# Side-chain changes in a nanobody directed at a YgjP-like domain

The target is a bacterial YgjP-like metallopeptidase domain-containing protein, with the sequence: MSNKEFKDRVLSWAKIINVNPKEIQIRKMKRKWASCSSNGRLSFNEELLCQSLEFIDYVIVHELLHLRYPTHNKMFKLMLDIYLKEAEKIK

The starting binder is a 117-residue nanobody (VHH): DVQLVESGGGVVQPGGSLRLSCVASGYSVSNGPMGWYRQAPGKEREKVAHILGPDLTSYADSAKGRFTISRDESKNTVYLQMNSLRPEDTAAYYCRAYDSDTRESYWGQGTLVTVSS

Backbone model:
């Protein structure tokens, strides 16, 4: 998946979830697949672009949900499950 | 410290069955995606199955209809039930966990499955 295709996919998910990331970065990361700053910058490991689509979507939705739910509380987990089931419908 | 320990591999005839187990410590198997991967000699490691959440599983085409991923939270264990085994299923099988809190992946040491007559 190209950088452009990946960023477009993040923005498509952002519209579905109804959140607005301030910035989307693709960069080298040593151990983490992603991070979300307190000011709404999402960073993604460049190696994520080579992963399976369901894992890519998991990481994208997970980080976008942190823009609305800062902790992994019950609502976060519920919304994550809902959106990942929606991803199964998207080809 | 996250540790994943696979077991249940072995030698089996074509058409046979095996159940692989992945016991986790330092990590709850319900706290993020879990998966099974395999690597045959001379090939790249490939996805076999993922479990991403309740009732949310994904399988490689080669595994569909024959393999089932499941988890038992009380034993902190993820399983791969492999039925109708074929010689091409011969590989080292690895458990993978994605920790949603640290955003890191962890791998087990692998368990060898050999399908031969």
């Amino acid at each position: 998946m190209s950088n452009k295709e990946f960023k477009d996919r993040v923005l498509s998910w952002a519209k579905i979830i109804n959140v607005n990331p301030k910035e989307i970065q693709i960069r080298k990361m040593k151990r983490k697949w992603a991070s979300c700053s307190s000011n709404g910058r999402l960073s993604f490991n460049e190696e994520l672009l080579c992963q399976s689509l369901e894992f890519i979507d998991y990481v994208i939705v997970h980080e976008l949900l942190h823009l609305r739910y800062p902790t992994h509380n019950k609502m976060f987990k519920l919304m994550l499950d809902i959106y990942l089931k929606e991803a199964e419908k998207i080809k | 410290d996250v540790q994943l320990v696979e077991s249940g591999g072995g030698v089996v005839q074509p058409g046979g069955s095996l159940r692989l187990s992945c016991v986790a410590s330092g990590y709850s198997v319900s706290n993020g995606p879990m998966g099974w991967y395999r690597q045959a000699p001379g090939k790249e490691r490939e996805k076999v199955a993922h479990i991403l959440g309740p009732d949310l599983t994904s399988y490689a085409d080669s595994a569909k209809g024959r393999f089932t991923i499941s988890r038992d939270e009380s034993k902190n264990t993820v399983y791969l039930q492999m039925n109708s085994l074929r010689p091409e299923d011969t590989a080292a099988y690895y458990c993978r966990a994605y920790d949603s809190d640290t955003r890191e992946s962890y791998w087990g040491q692998g368990t060898l499955v050999t399908v031969s007559s």

Numbering is sequential along each chain and follows no antibody scheme. The target site comprises a helical face running from Glu54 to His66, a second helical stretch from Leu80 to Glu88, and nearby loop and strand residues, including Arg31 to Ala34, Gln51 and His72. All structures and effects on binding are estimates from structure prediction, not measurements. Each variant is made from, and compared with, the best design so far, called the parent.

## 1. Pro33Ile

Pro33, in the binder's CDR1, rests against target Tyr58. Relative to the parent, Pro33Ile is predicted to bind far worse. The variant has no reliable docked position, so its contacts cannot be read. Proline's compact ring and constrained backbone may suit this spot better than a branched side chain.

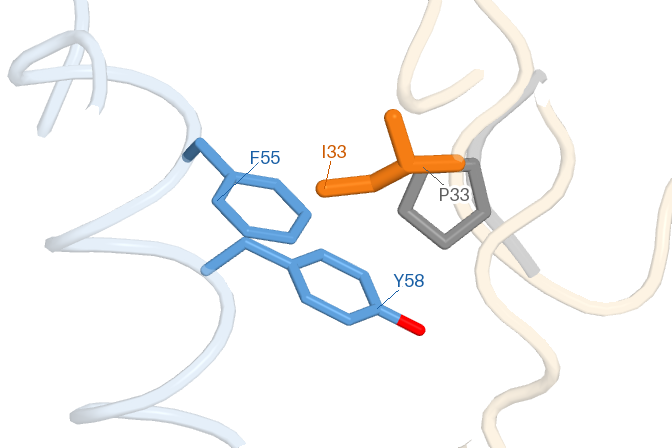
Pro33Ile beside target Phe55 and Tyr58, with the old side chain gray, the new one orange and target residues blue. Here and below, any dashes link polar atoms that lie close in one sampled model; only those that persist from model to model count as bonds in the text.

## 2. Tyr98Lys and Ser105Phe

In CDR3, Tyr98 lies against target Trp33, Phe55, Tyr58 and Val59, while Ser105 hydrogen-bonds to Trp33. The double variant is computed to bind much less strongly. The model cannot place it with confidence. A charge among hydrophobic residues and the loss of the serine hydroxyl are both plausible causes.

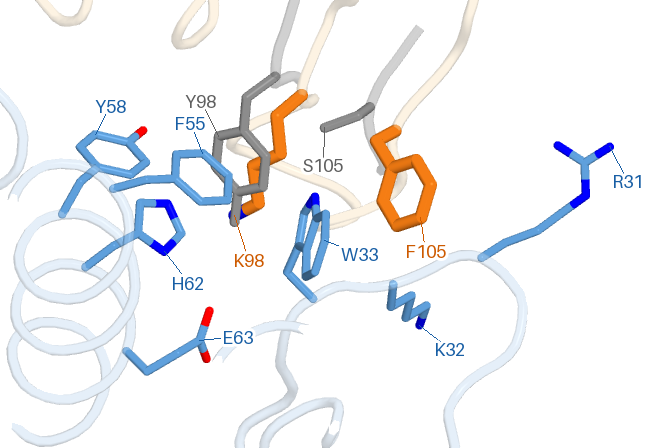
Tyr98Lys and Ser105Phe near target Trp33, Phe55 and Tyr58.

## 3. Pro33Ile and Arg103Leu

Binder Pro33 contacts target Tyr58. Arg103, in CDR3, pairs its backbone with that of target Trp33, lies against His62 and Glu63, and forms a salt bridge with Glu63. These changes are expected to render the binder far less potent. No dependable complex emerges, but since Pro33Ile alone does the same, little can be learned about the leucine.

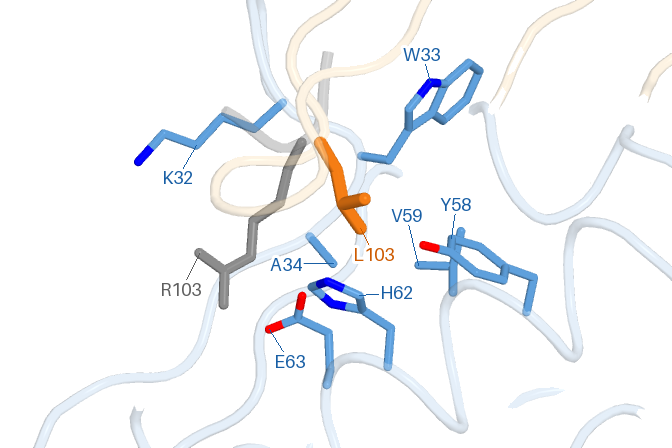
Arg103Leu near target Trp33, His62 and Glu63.

## 4. Arg103Tyr and Ser105Tyr

Binder Arg103 and Ser105 both hydrogen-bond to target Trp33, and the arginine also pairs with Glu63. Against the parent, this variant is modelled as binding far worse. Its placement is uncertain. Tyrosine cannot supply the salt bridge, and the added rings may crowd the target loop.

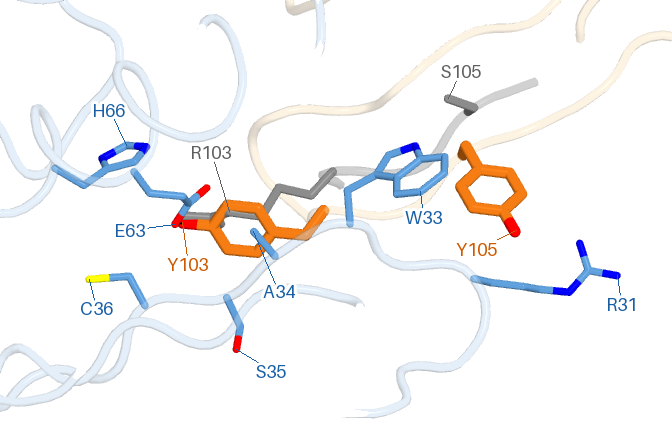
Arg103Tyr and Ser105Tyr near target Arg31, Trp33 and Glu63.

## 5. Tyr98Leu

This change replaces the binder ring that touches target Trp33, Phe55, Tyr58 and Val59. The Tyr98Leu variant is predicted to bind less strongly. Leucine reaches only Phe55 and Tyr58. Binder Leu52 also loses target Tyr58, and binder Arg96 its hydrogen bond to Gln51. Hydrophobicity alone seems insufficient, as the patch appears to need the reach of an aromatic ring.

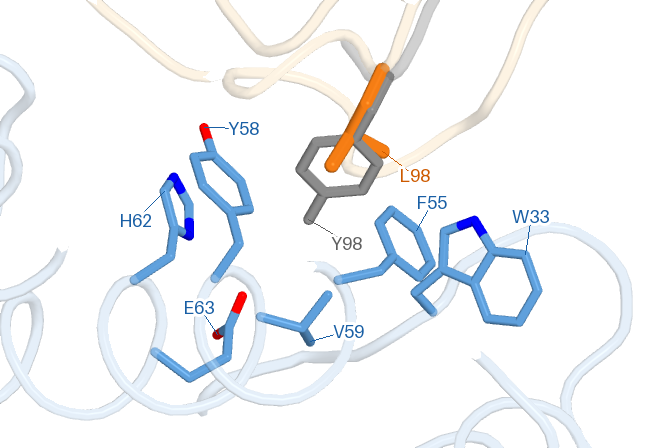
Tyr98Leu among target Trp33, Phe55, Tyr58 and Val59.

## 6. Leu56Tyr and Glu104Ile

Leu56, in CDR2, sits against target Leu84, Lys85 and Glu88, and Glu104, in CDR3, against Arg31 and Lys32. Together the changes render the binder more potent in the prediction, and this variant becomes the parent.

Tyr56 covers Leu84 and Glu88, while Ile104 retains both basic neighbours. Binder His50 gains a hydrogen bond to target Ser52, and Arg103 leaves target His62. The ring may cover the helix more broadly, and isoleucine may suit the aliphatic stems of arginine and lysine, but neither change can be credited alone.

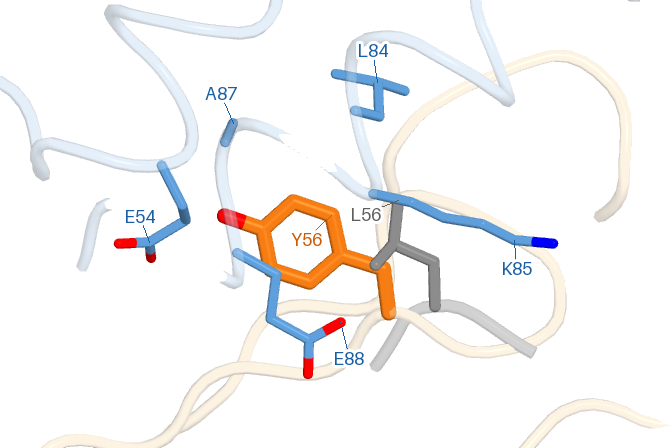
Leu56Tyr beside target Leu84, Lys85 and Glu88.

## 7. Gly32Ser

Gly32, in CDR1, only grazes target Tyr58. Compared with the parent, Gly32Ser is computed to bind worse. The serine finds no lasting partner. Binder Ser105 gains packing with target Trp33, but His50 loses its bond to target Ser52 and Leu52 its contact with Tyr58. The loop may depend on a backbone shape that glycine adopts more easily.

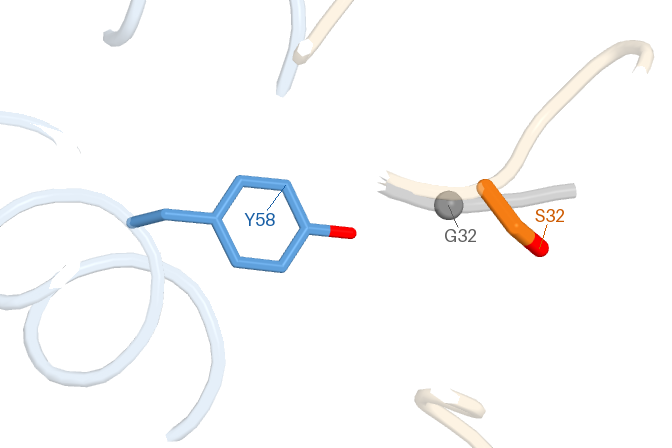
Gly32Ser near target Tyr58.

## 8. Arg96Leu and Arg103Glu

Arg96, in CDR3, hydrogen-bonds to target Gln51 and touches Phe55. Binder Arg103 contacts Lys32, the Trp33 backbone and Glu63. This variant is predicted to bind far less strongly. No trustworthy binding geometry is found. Repulsion between the new glutamate and target Glu63 is a reasonable suspect, although the leucine may contribute.

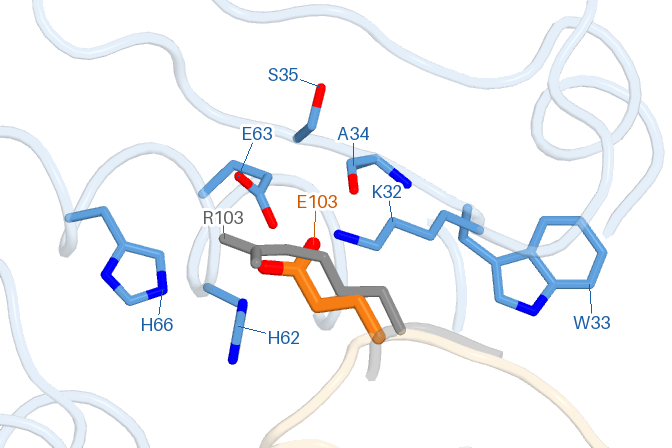
Arg103Glu near target Lys32, Trp33 and Glu63.

## 9. Ser58Ala

Ser58, in CDR2, touches target Glu54 and hydrogen-bonds to it. Ser58Ala leaves the binder's predicted potency about the same, and the parent is kept. Alanine still touches Glu54, binder Asp101 gains packing with target His72, and His50 loses its bond to target Ser52. The hydroxyl seems dispensable, perhaps because binder Lys47 and His50 also engage Glu54.

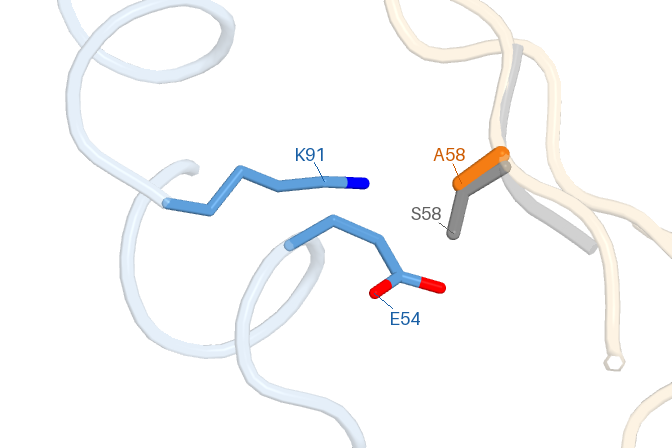
Ser58Ala beside target Glu54.

## 10. Tyr56Asn and Arg103Ile

Binder Tyr56 covers target Leu84 and Glu88, while Arg103 links to Trp33 and Glu63. Relative to the parent, the pair is expected to bind far worse. The model offers no convincing arrangement of the chains. Losing a broad ring and a salt bridge at once may weaken separate parts of the interface.

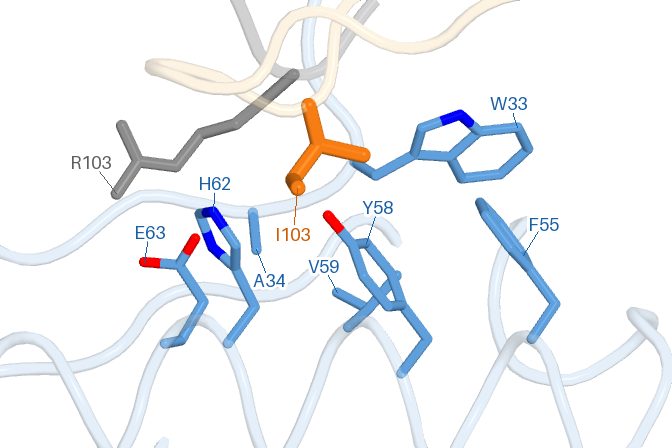
Arg103Ile near target Trp33, His62 and Glu63.

## 11. Gly53Thr and Asp55Thr

In CDR2, Gly53 has no persistent target contact and Asp55 only brushes target Glu88. The double threonine variant is predicted to bind more strongly, and it is carried forward as the parent.

Thr53 rests against target Asp81 and hydrogen-bonds to it, while Thr55 bonds to Asp81 and Lys85. Binder His50 loses its bond to target Ser52. Hydroxyls can both donate and accept hydrogen bonds, which plausibly suits this mixed-charge surface. Removing an acid near target Asp81 and Glu88 may also help.

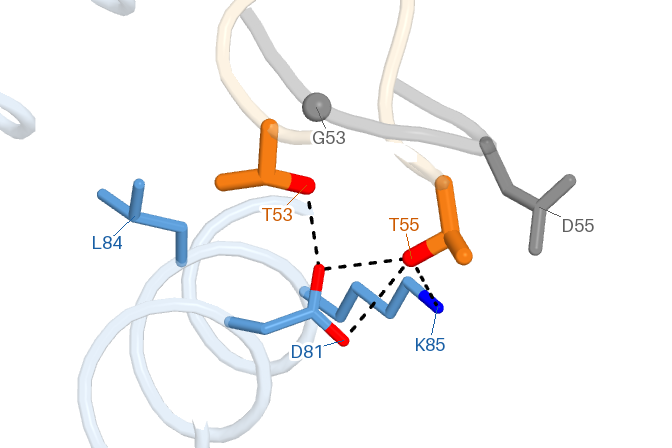
Gly53Thr and Asp55Thr near target Asp81, Leu84 and Lys85.

## 12. Arg103Gly and Ser105Lys

Binder Arg103 holds the Trp33 backbone and Glu63 of the target, and Ser105 touches and hydrogen-bonds to Trp33. These changes render the binder far less potent, according to the model.

Gly103 keeps the backbone bond but forfeits the salt bridge. Lys105 lies along target Arg31 and Trp33, pairs with the Arg31 backbone and forms a salt bridge with Glu47, while binder His50 gains Phe55. These additions apparently do not offset the lost side-chain bonds or a more flexible loop.

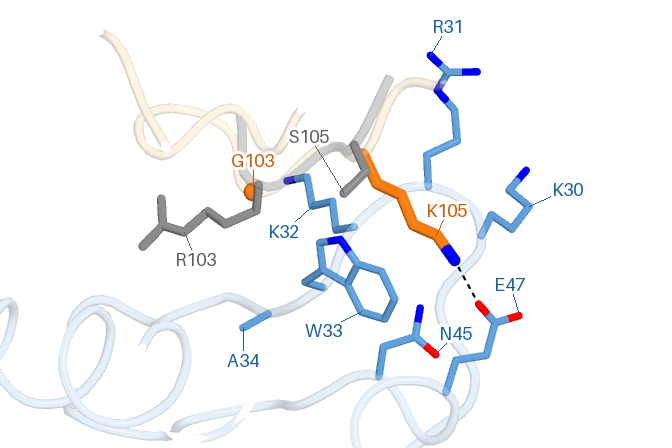
Arg103Gly and Ser105Lys near target Arg31, Trp33 and Glu47.

## 13. Ser58Met and Arg103Lys

Binder Ser58 hydrogen-bonds to target Glu54, and Arg103 engages Trp33 and Glu63. Against the parent, this variant is predicted to bind far worse.

Lys103 preserves both interactions and also touches target Lys32, Ala34 and His62. Met58 still contacts Glu54, but binder His50 loses its bond to that residue and Leu52 loses both Glu54 and Tyr58. Methionine's bulk may displace CDR2, though the lysine cannot be excluded as a cause.

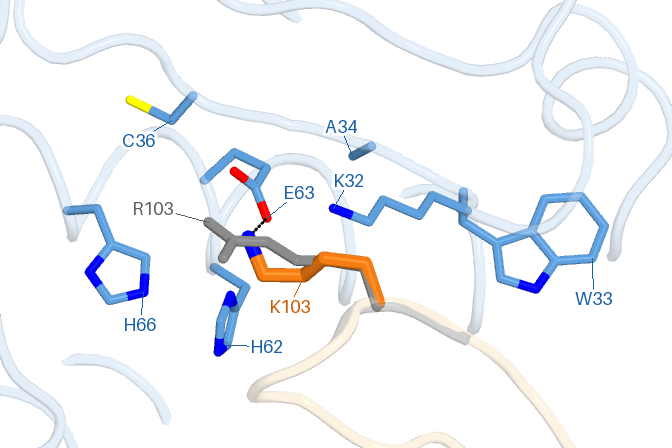
Arg103Lys near target Lys32, Trp33, His62 and Glu63.

## 14. Arg96Gln and Arg103Lys

Binder Arg96 contacts target Gln51 and Phe55, while Arg103 bonds to Trp33 and Glu63. The variant is expected to bind less strongly.

Gln96 loses Gln51 and scarcely reaches Phe55, whereas Lys103 again keeps the backbone bond and salt bridge. Binder Lys47 shifts its packing from target Glu54 to Ser52, and His50 trades its Glu54 bond for contact with Phe55. Glutamine may be too short, or lysine an imperfect substitute for arginine.

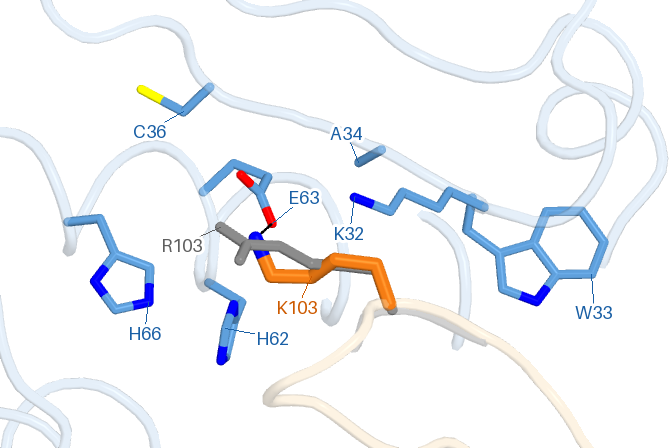
Arg103Lys beside target Lys32, Trp33 and Glu63.

## 15. Leu52Val

Leu52, in CDR2, lies against target Glu54 and Tyr58. Leu52Val lowers the binder's computed potency. Valine keeps both neighbours, but binder Thr55 loses its bond to target Lys85. Binder Thr53, Tyr56 and Arg103 gain packing with Leu84, Glu54 and Glu63, respectively. These contacts do not clearly explain the result, although valine may fill the space less completely.

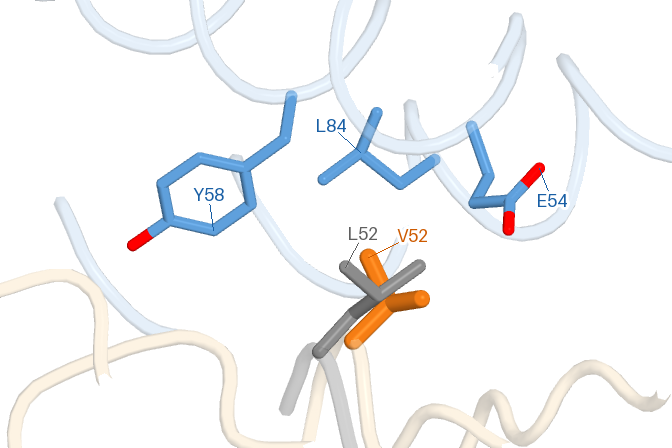
Leu52Val beside target Glu54 and Tyr58.

## 16. Thr53Ile and Ser58Pro

Binder Thr53 and Ser58 touch and hydrogen-bond to target Asp81 and Glu54, respectively. The variant is modelled as binding about as well as the parent, which is retained. Ile53 lies against Asp81 and Leu84, Pro58 still touches Glu54, and binder Thr55 loses its bond to Lys85. Added hydrophobic contact may balance the lost hydrogen bonds.

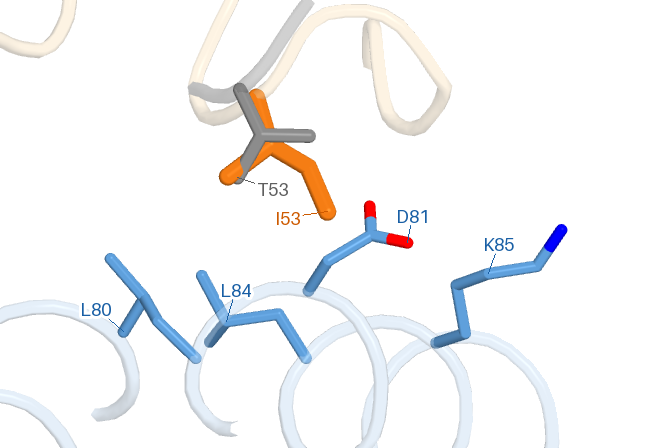
Thr53Ile near target Asp81, Leu84 and Lys85.

## 17. Leu52Trp

This change replaces the binder leucine that contacts target Glu54 and Tyr58. The Leu52Trp variant is predicted to bind more strongly, and it becomes the parent.

Tryptophan keeps both neighbours and adds target Phe55. The predicted gain comes even though binder His50 loses its bond to Glu54, Ser58 its packing there, and Arg96 its bond to Gln51. Taken with the valine result, this suggests that the position rewards a large surface against the target's aromatic patch.

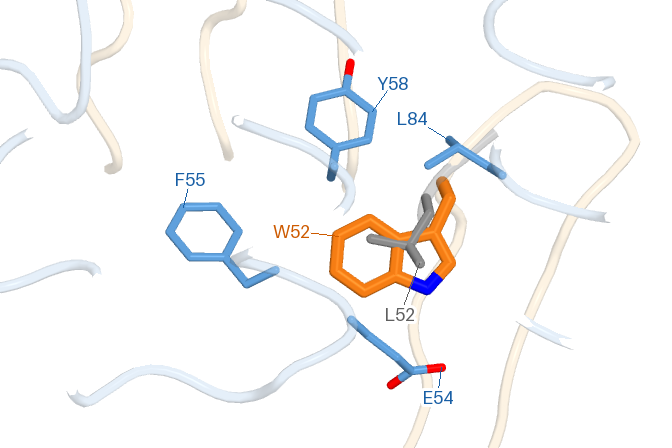
Leu52Trp beside target Glu54, Phe55 and Tyr58.

## The final design and what the target favors

The best design overall is variant 17, which carries Leu52Trp, Gly53Thr, Asp55Thr, Leu56Tyr and Glu104Ile: DVQLVESGGGVVQPGGSLRLSCVASGYSVSNGPMGWYRQAPGKEREKVAHIWTPTYTSYADSAKGRFTISRDESKNTVYLQMNSLRPEDTAAYYCRAYDSDTRISYWGQGTLVTVSS

Its interface is modelled with confidence, and it is predicted to bind far better than the starting design.

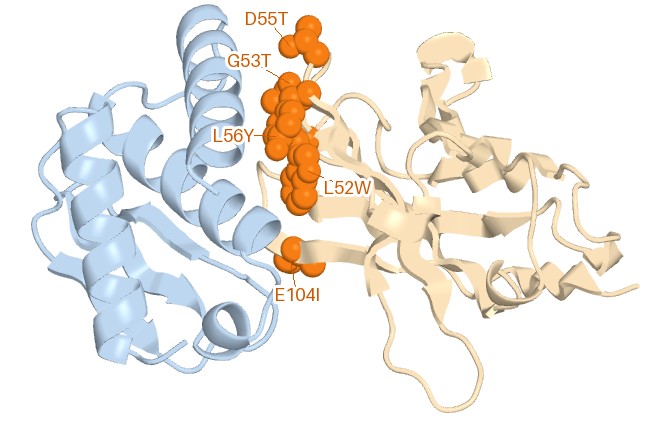
The final complex, with the target pale blue, the binder pale orange and side chains that differ from the start as orange spheres.

The predictions favor large aromatic side chains over the target's Trp33, Phe55 and Tyr58, supplied by binder Tyr98 and Trp52. Smaller aliphatic residues fare worse at both positions. Beside target Tyr58, binder Gly32 and Pro33 are best retained.

Along target Asp81 to Glu88, the favored arrangement is threonine at binder positions 53 and 55 with tyrosine at 56, while Ile104 lies against target Arg31 and Lys32. These residues arrived in pairs, so their individual worth is uncertain, and position 53 may also accept isoleucine. Near target Glu54, which forms a salt bridge with framework Lys47, binder position 58 tolerates compact residues without a hydroxyl, whereas methionine is suspect.

In CDR3, the predictions favor keeping Arg103, with its backbone paired to target Trp33 and its charge to Glu63, along with Arg96 and Ser105. Every variant replacing one of these fares worse, even with lysine at 103, although each carries a second change. The main changes to avoid are shrinking the aromatic core, enlarging the CDR1 residues beside it, and removing or reversing the positive charge facing target Glu63.